# A nanobody against the strands of a YjbQ family protein

The starting design was a nanobody of 124 residues, modelled with its CDR2 and CDR3 loops against the β-strands and a neighbouring loop of a YjbQ family protein from Eubacteriales.

Target sequence: MPSFDFSIETQQGEWVNVSDKVRTAAALSRIEDGLCVIDCPYLDAAVVISDSDEAQAKSMEREWDGVFKNMPQETAARLKAAMLGGAKTILIEHGKLFLRREQAVYLCEFGQAQERMLFIKVVGS

Starting design: QVQLVESGGGLVQAGGSLRLSCAASGRTISRYGMGWFRQAPGKEREFVAAIGMSGITTYYADSVKGRFTISRDNAKNTVYLQMNSLKPEDTAVYYCAAADPRLPLRKIENYDYWGQGTQVTVSS

Here is the predicted structure of the unmutated complex.
């Protein structure tokens, strides 16, 4: 089962487009049909599939910030991460990720600027 | 508990090469980030190189980039450091170490398991 890990430098509140990393892992796995599991195992970071237009993806965060405004920042970060989830699964069909052109994969940093590890496993079917 | 044992150190002329090995026992290294550190006499232990658990992501100190290559063989439970174009400044005890791969691997404080070290001496 092919496994991959990538270092991602983040800024506070940043949504980092990691689609290139995911596509690289899928291609290097040489799996034609299966599952691509993307995992960022931290209390205050998440993995999200959203609009490939990064401005549009980021603007969605503004719509829910009001929900968290009356709690400590650390608590809000952990709740956001828990709600969005630290892992996503994408199908691989005929050697290609099942992502549409208008979709992208983001690592969402809700804590301080830091180095995060992105883990990817590809499981054949 | 992971036990780490370094080997391959020795005396070499400047410009020469050495290959260090770090054999692990007790547990497989497949679930760890792995690193090499070194300590010259009178100096603090410093980061040399690190490798993520898959073997894809690698890190190097600026002083060794282009000369040293870290690699891992999880099937043999072993980590390697290929050292080329050696300089007298590379003289040190070299330590292999293992860390939670979810933590930054350049930072010495993130490493929980350490070998006893192997001496590398580069003569001018």
């Amino acid at each position: 089962m092919p496994s991959f890990d990538f270092s991602i430098e983040t800024q506070q509140g940043e949504w980092v487009n990691v689609s290139d990393k995911v596509r690289t892992a899928a291609a290097l796995s040489r799996i034609e049909d299966g599952l691509c599991v993307i995992d960022c195992p931290y209390l205050d970071a998440a993995v999200v599939i959203s609009d490939s237009d990064e401005a549009q993806a980021k603007s969605m965060e503004r719509e829910w910030d009001g929900v968290f405004k009356n709690m400590p920042q650390e608590t809000a970060a952990r709740l956001k991460a828990a709600m969005l989830g630290g892992a996503k699964t994408i199908l691989i069909e005929h050697g290609k990720l099942f992502l549409r052109r208008e979709q992208a994969v983001y690592l969402c940093e809700f804590g301080q600027a830091q180095e995060r590890m992105l883990f990817i496993k590809v499981v054949g079917s | 508990q992971v036990q780490l044992v370094e080997s391959g150190g020795g005396l070499v002329q400047a410009g020469g090469s050495l290959r260090l090995s770090c054999a692990a026992s007790g547990r497989t290294i497949s679930r760890y980030g792995m690193g090499w550190f070194r300590q010259a006499p009178g100096k603090e232990r410093e980061f040399v190189a690190a490798i993520g658990m898959s073997g894809i992501t690698t890190y190097y100190a600026d002083s060794v980039k282009g000369r040293f290559t870290i690699s891992r063989d999880n099937a043999k439970n072993t980590v390697y450091l290929q050292m080329n174009s050696l300089k007298p400044e590379d003289t040190a005890v070299y330590y292999c170490a293992a860390a939670d791969p979810r933590l930054p691997l350049r930072k010495i404080e993130n490493y929980d398991y350490w070998g006893q070290g192997t001496q590398v001496t580069v003569s001018s």

Numbering runs sequentially along each chain and follows no antibody scheme. In CDR2, the binder's Met53, Ser54 and Thr57 hydrogen-bonded to target Asp5, while Ser54 and Ile56 rested on target Phe4. Binder Tyr59 reached target Ser7 and Glu115. In CDR3, Arg102 lay against target Pro41, Tyr42 and Phe119, with Pro101 and Pro104 meeting target Phe119 and Glu115, respectively.

All structures and outcomes here were computed, and none was measured in an experiment.

## CDR1 and the surface around target Phe4

Round 1 swapped in R31G, and the binder was predicted to bind much like the starting design, which remained the running best. Neither arginine nor glycine kept a lasting contact with the target from this CDR1 position, so the long, charged side chain appeared dispensable.

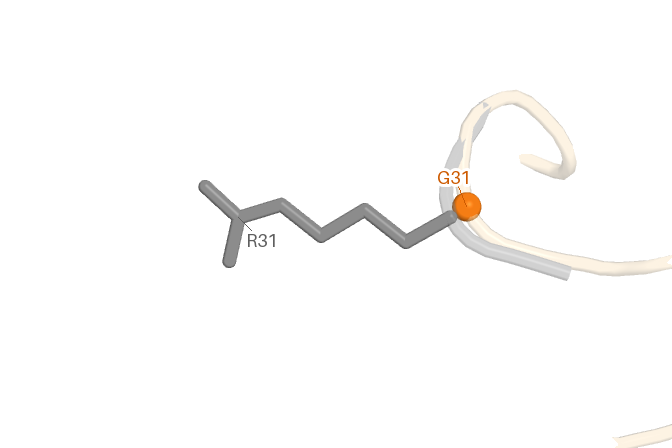
The R31G site, with no target residue near enough to draw; close-ups show old side chains in gray, new ones in orange and target residues in blue. Only one of the repeated predictions is pictured each time, with dashes for its possible hydrogen bonds; a bond that most other predictions lack is treated as absent in the text.

In round 2, predicted binding after T28S+I56W+Y59H was far better than that of the running best, and all three changes were carried forward. Where Ile56 had touched only target Phe4, Trp56 spread across Phe4, Asp5, Phe6 and Leu28, and its backbone hydrogen-bonded to Asp5. Binder Ser54 and Thr57 also gained contacts. His59 lost the tyrosine's hydrogen bond to target Glu115, and binder position 28 stayed out of contact. A broad indole covering a largely hydrophobic patch was the likeliest explanation, although it was not tested alone.

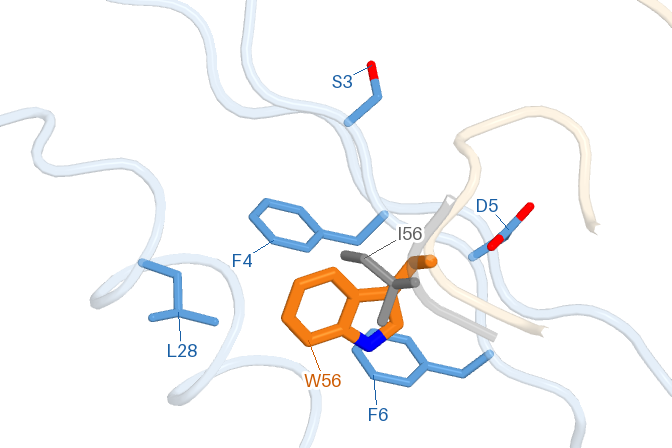
I56W beside target Ser3, Phe4, Asp5, Phe6 and Leu28.

The binder with S28T+W56I+A99L, in round 3, was expected to bind less avidly than the running best and was set aside. Ile56 touched target Phe4 and Phe6 but gave up Leu28 and Asp5, while binder Thr57 traded bonds to target Asp5 for contacts with Ser7. Binder positions 28 and 99 had no persistent contact before or after. This again pointed to the tryptophan, without excluding indirect effects of the other changes.

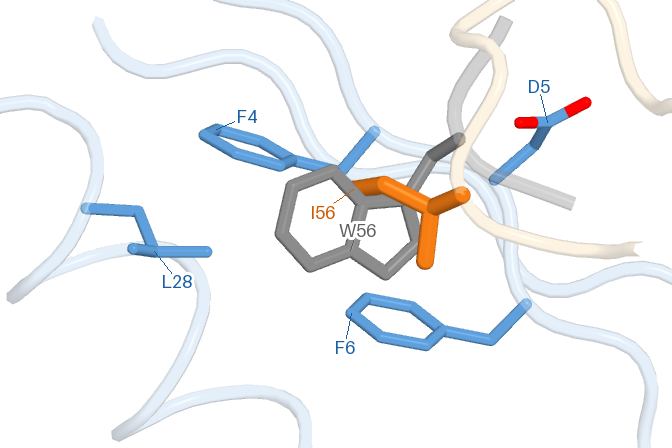
W56I beside target Phe4, Asp5, Phe6 and Leu28.

## The target's Tyr42 loop and the flank of CDR2

Round 4 set R102Y against the running best, and the variant was computed to bind far more weakly. Arg102 had lain along target Pro41, Tyr42 and Phe119, with its backbone bonded to Tyr42. The tyrosine variant could not be placed reliably on the target. A rigid ring may have fitted poorly where a flexible, cationic side chain had met aromatic neighbours.

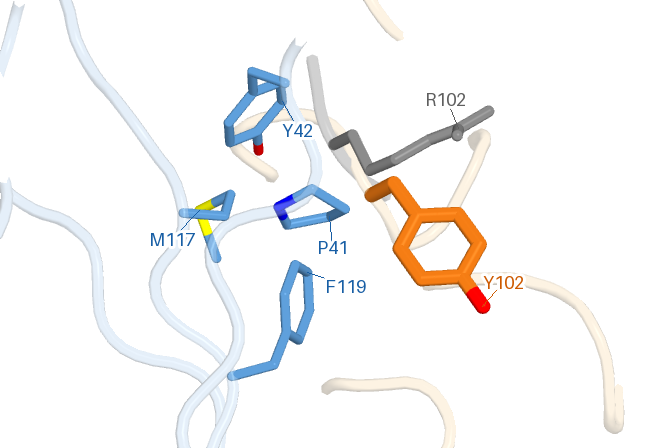
R102Y with target Pro41, Tyr42, Met117 and Phe119.

For T58I, in round 5, the prediction was enhanced binding, and this variant became the running best. Neither residue held a steady contact with the target, so direct contacts did not explain the gain. Next door, binder Thr57 acquired a main-chain pairing with target Asp5 and a hydrogen bond to the backbone of Ser7, while binder Ser54 exchanged some hydrogen bonding to Asp5 for packing. Isoleucine favors extended backbones and may have helped align CDR2 with the target strand.

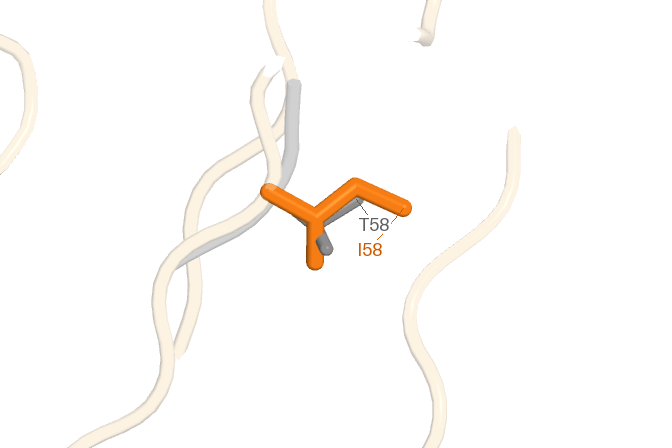
The T58I site, with no target residue close enough to be shown.

## The strand around target Asp5

Round 6 brought S54D+T57N+R106Y, a heavy loser in predicted binding. In the running best, Ser54 and Thr57 lined the target strand around Asp5, and Arg106 formed salt bridges with target Glu9 and Glu115. No dependable binding mode emerged for the variant. Adding a carboxylate near Asp5 and removing a positive charge near the glutamates could both have hurt, but the effects were not separable.

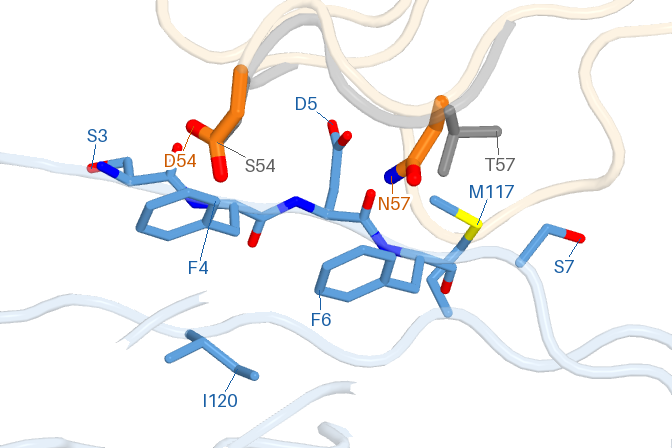
S54D+T57N laid onto the earlier design's pose, with target Ser3, Phe4, Asp5, Phe6, Ser7 and Met117.

With G55E swapped in for round 7, the nanobody ended up a far weaker predicted binder. Gly55 had only grazed target Asp5, yet its replacement left the position of the whole binder uncertain. Glutamate may have been repelled by Asp5, or the loop may have needed a backbone shape that glycine adopts most easily.

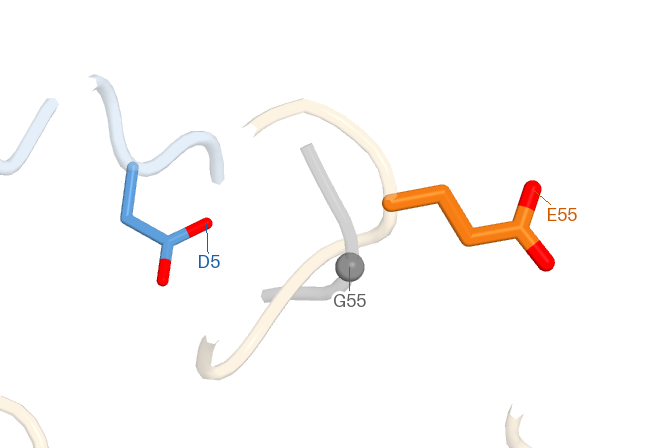
G55E next to target Asp5.

In round 8, modelled binding after M53R+W56I+H59Y was far worse than that of the running best. Met53 had rested on target Phe119 and Trp56 on Phe4 and Leu28, whereas His59 had little contact. The variant gave no convincing complex. Because the starting design had docked with Ile56 and Tyr59, suspicion fell on the new charge at position 53, perhaps compounded by loss of the indole.

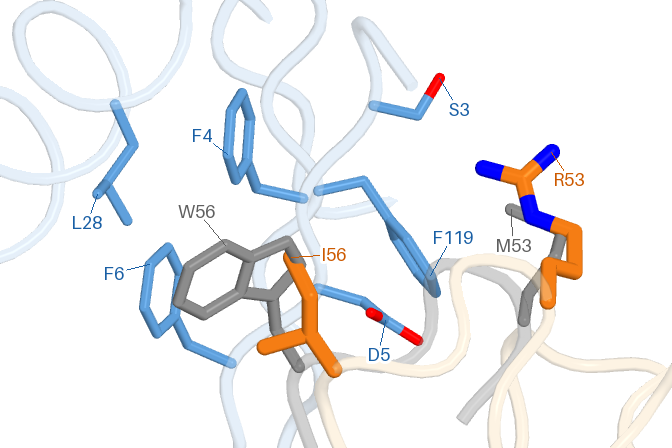
M53R+W56I with target Ser3, Phe4, Asp5, Phe6, Leu28 and Phe119.

The binder with S54G, in round 9, was expected to bind about as avidly as the running best, and serine was retained. Gly54 lost the packing against target Ser3, Phe4 and Asp5 but kept its backbone hydrogen bond to Asp5. The serine side chain therefore seemed to contribute little.

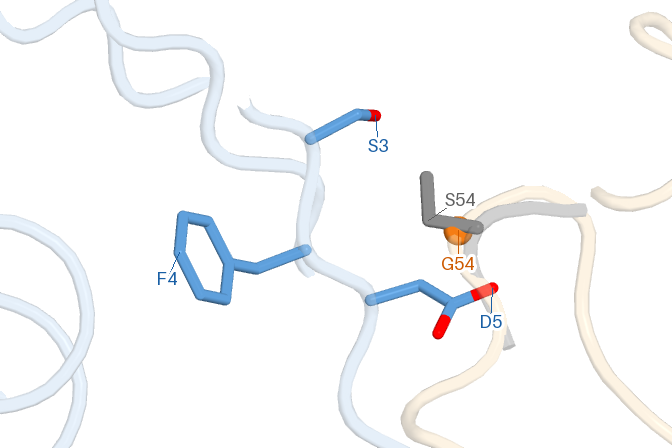
S54G beside target Ser3, Phe4 and Asp5.

Compared with the running best, the T57W variant of round 10 was predicted to bind more weakly. Trp57 lay against target Asp5, Ser7 and Met117, but lacked threonine's main-chain pairing with Asp5 and its hydrogen bonds to the target backbone from Asp5 to Ser7. The bulky ring probably kept the two backbones from meeting closely.

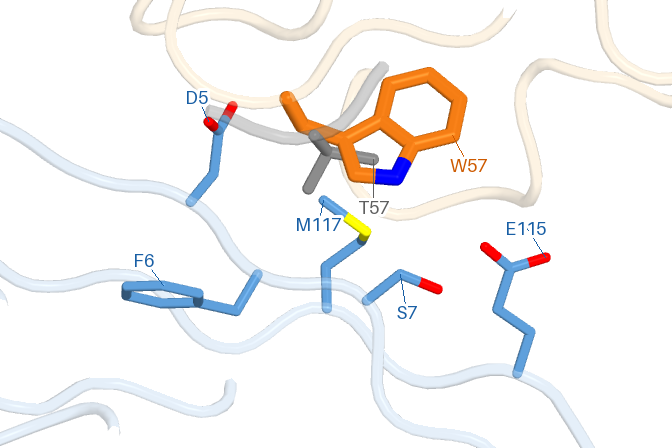
T57W with target Asp5, Phe6, Ser7, Glu115 and Met117.

Round 11 examined S54Y, which was predicted to enhance binding and was carried forward. Tyr54 preserved serine's contacts with target Ser3, Phe4 and Asp5, and extended far enough to touch Phe119 and hydrogen-bond to Lys121. Binder His59 also gained a hydrogen bond to target Glu115. An aromatic ring tipped with a hydroxyl apparently suited this pairing of a phenylalanine and a lysine, which serine had not reached.

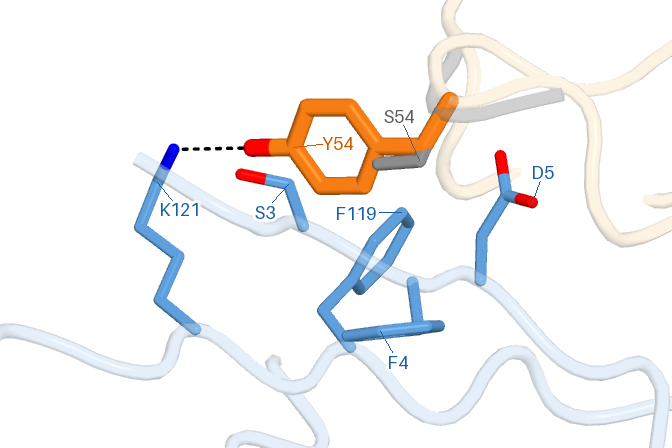
S54Y with target Ser3, Phe4, Asp5, Phe119 and Lys121.

Y54E+T57D+P104L, in round 12, lost by a wide margin in computed binding. The changes removed the tyrosine that reached target Phe119, the threonine along the target strand and the proline against target Glu115. The variant had no trustworthy placement. Repulsion between the new carboxylates and target Asp5 was plausible, though losing the proline could also have loosened CDR3.

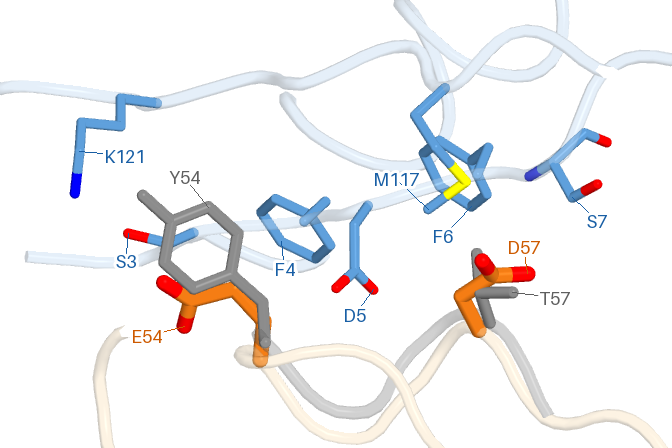
Y54E+T57D laid onto the earlier design's pose, with target Ser3 through Ser7, Met117 and Lys121.

Swapping in T57N for round 13 left predicted binding about level with the running best, which kept its threonine. Asn57 retained the main-chain pairing with target Asp5 and lay against Asp5, Phe6 and Ser7, although threonine's other bonds to the target backbone disappeared. This tolerance suggested that T57N had not been the main problem in round 6, albeit in a slightly different design.

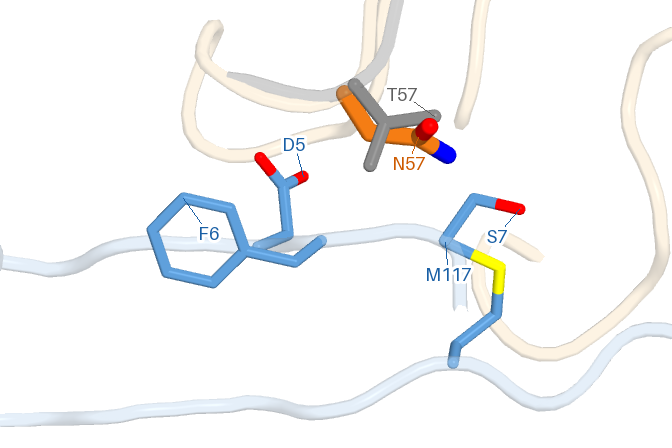
T57N beside target Asp5, Phe6, Ser7 and Met117.

In round 14, computed binding after Y54R+G55S+R106Y was far worse than that of the running best. The variant found no reliable seat, so only the old contacts offered clues. Arginine replaced a tyrosine bonded to the positively charged target Lys121, serine replaced the glycine beside target Asp5, and target Glu9 and Glu115 lost their salt-bridge partner. Any of these could have contributed.

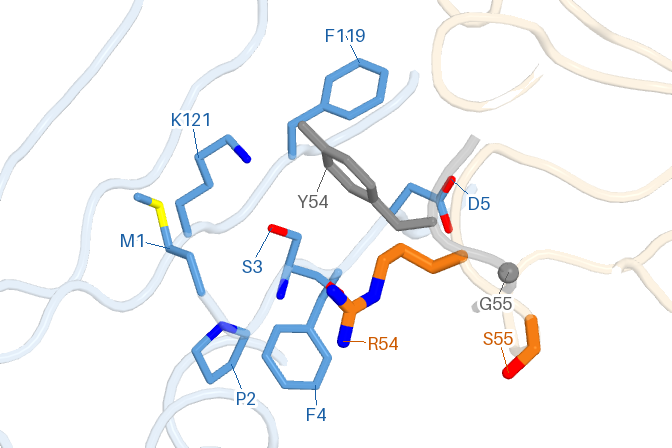
Y54R+G55S laid onto the earlier design's pose, with target Met1 through Asp5, Phe119 and Lys121.

The binder with T57A, in round 15, was expected to bind about as avidly as the running best and did not replace it. Ala57 kept the main-chain pairing with target Asp5 and touched Asp5 and Phe6, while the backbone of binder Gly55 gained a bond to Asp5. Threonine, asparagine and alanine all allowed the pairing that tryptophan had lost, suggesting that the backbone mattered more here than the hydroxyl.

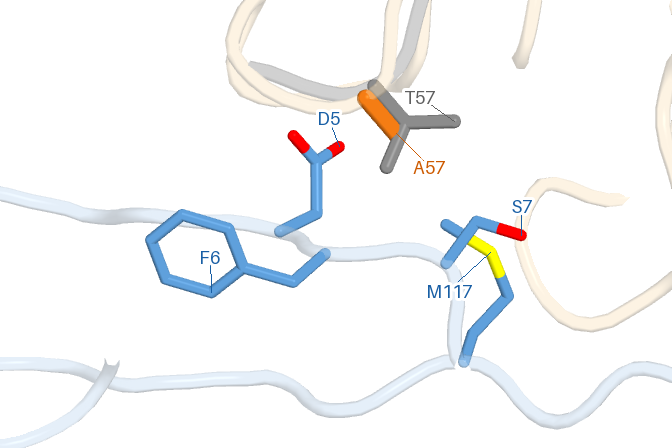
T57A beside target Asp5, Phe6, Ser7 and Met117.

Round 16 matched G52N against the running best, and the variant was modelled as binding far more weakly. Gly52 had merely brushed target Asp5, but with asparagine there the complex was poorly defined. The sparse contacts did not explain this, though a side chain may have crowded the interface or distorted CDR2.

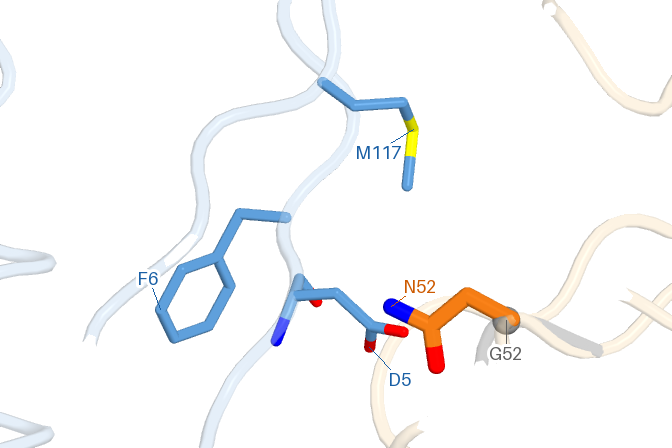
G52N laid onto the earlier design's pose, with target Asp5, Phe6 and Met117.

## The hydrophobic patch and the CDR3 arginines

For W56F+R102E+R106V, in round 17, the prediction was greatly reduced binding. Phe56 kept target Phe4 and the backbone bond to Asp5 but no longer reached Phe6 or Leu28. Glu102 still bonded through its backbone to target Tyr42 and touched Phe119, but lost Pro41. Val106 only skimmed target Glu115, and the salt bridges to Glu9 and Glu115 were gone. Reduced hydrophobic coverage and a more negative CDR3 near acidic residues may both have contributed.

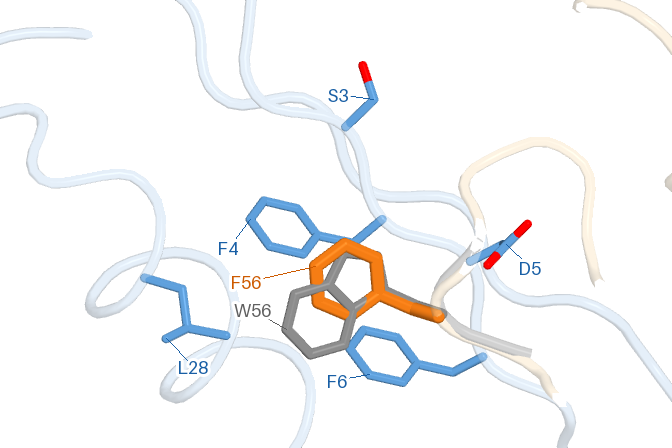
W56F with target Ser3, Phe4, Asp5, Phe6 and Leu28.

## The interface as a whole

The best design overall came from round 11 and carried T28S+S54Y+I56W+T58I+Y59H. It was predicted to bind far better than the starting design, with a confidently modelled interface.

Final design: QVQLVESGGGLVQAGGSLRLSCAASGRSISRYGMGWFRQAPGKEREFVAAIGMYGWTIHYADSVKGRFTISRDNAKNTVYLQMNSLKPEDTAVYYCAAADPRLPLRKIENYDYWGQGTQVTVSS

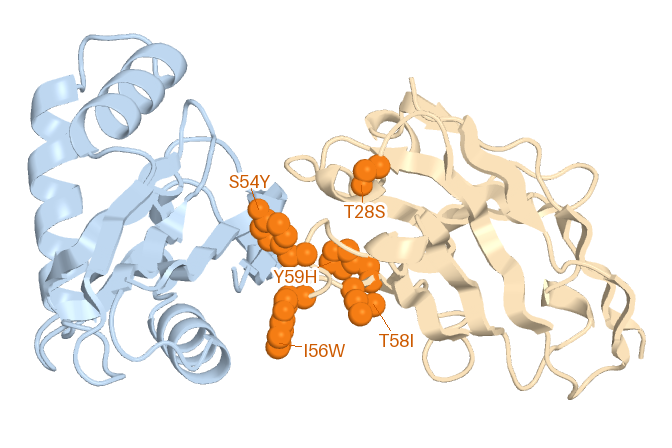
The final complex, with the target in pale blue, the binder in pale orange and the side chains that differ from the start as orange spheres.

The predictions favored a CDR2 whose backbone lay closely along the target strand at Asp5, with large aromatic side chains reaching outward. Binder Tyr54 met target Phe119 and Lys121, while Trp56, though never tested alone, covered target Phe4, Phe6 and Leu28. Binder position 57 suited a small or modest neutral side chain, and Ile58 appeared to help indirectly. The favored design also kept Met53 against target Phe119, Arg102 by the target's Tyr42 loop, and Arg106 opposite target Glu9 and Glu115.

The predictions argued against replacing binder Gly52 or Gly55, placing a bulky ring at position 57, or exchanging Arg102 for tyrosine. With less certainty, because the evidence came from combined changes, they also disfavored charged residues at binder positions 53, 54 and 57, a smaller side chain at 56, and loss of the positive charge at 106.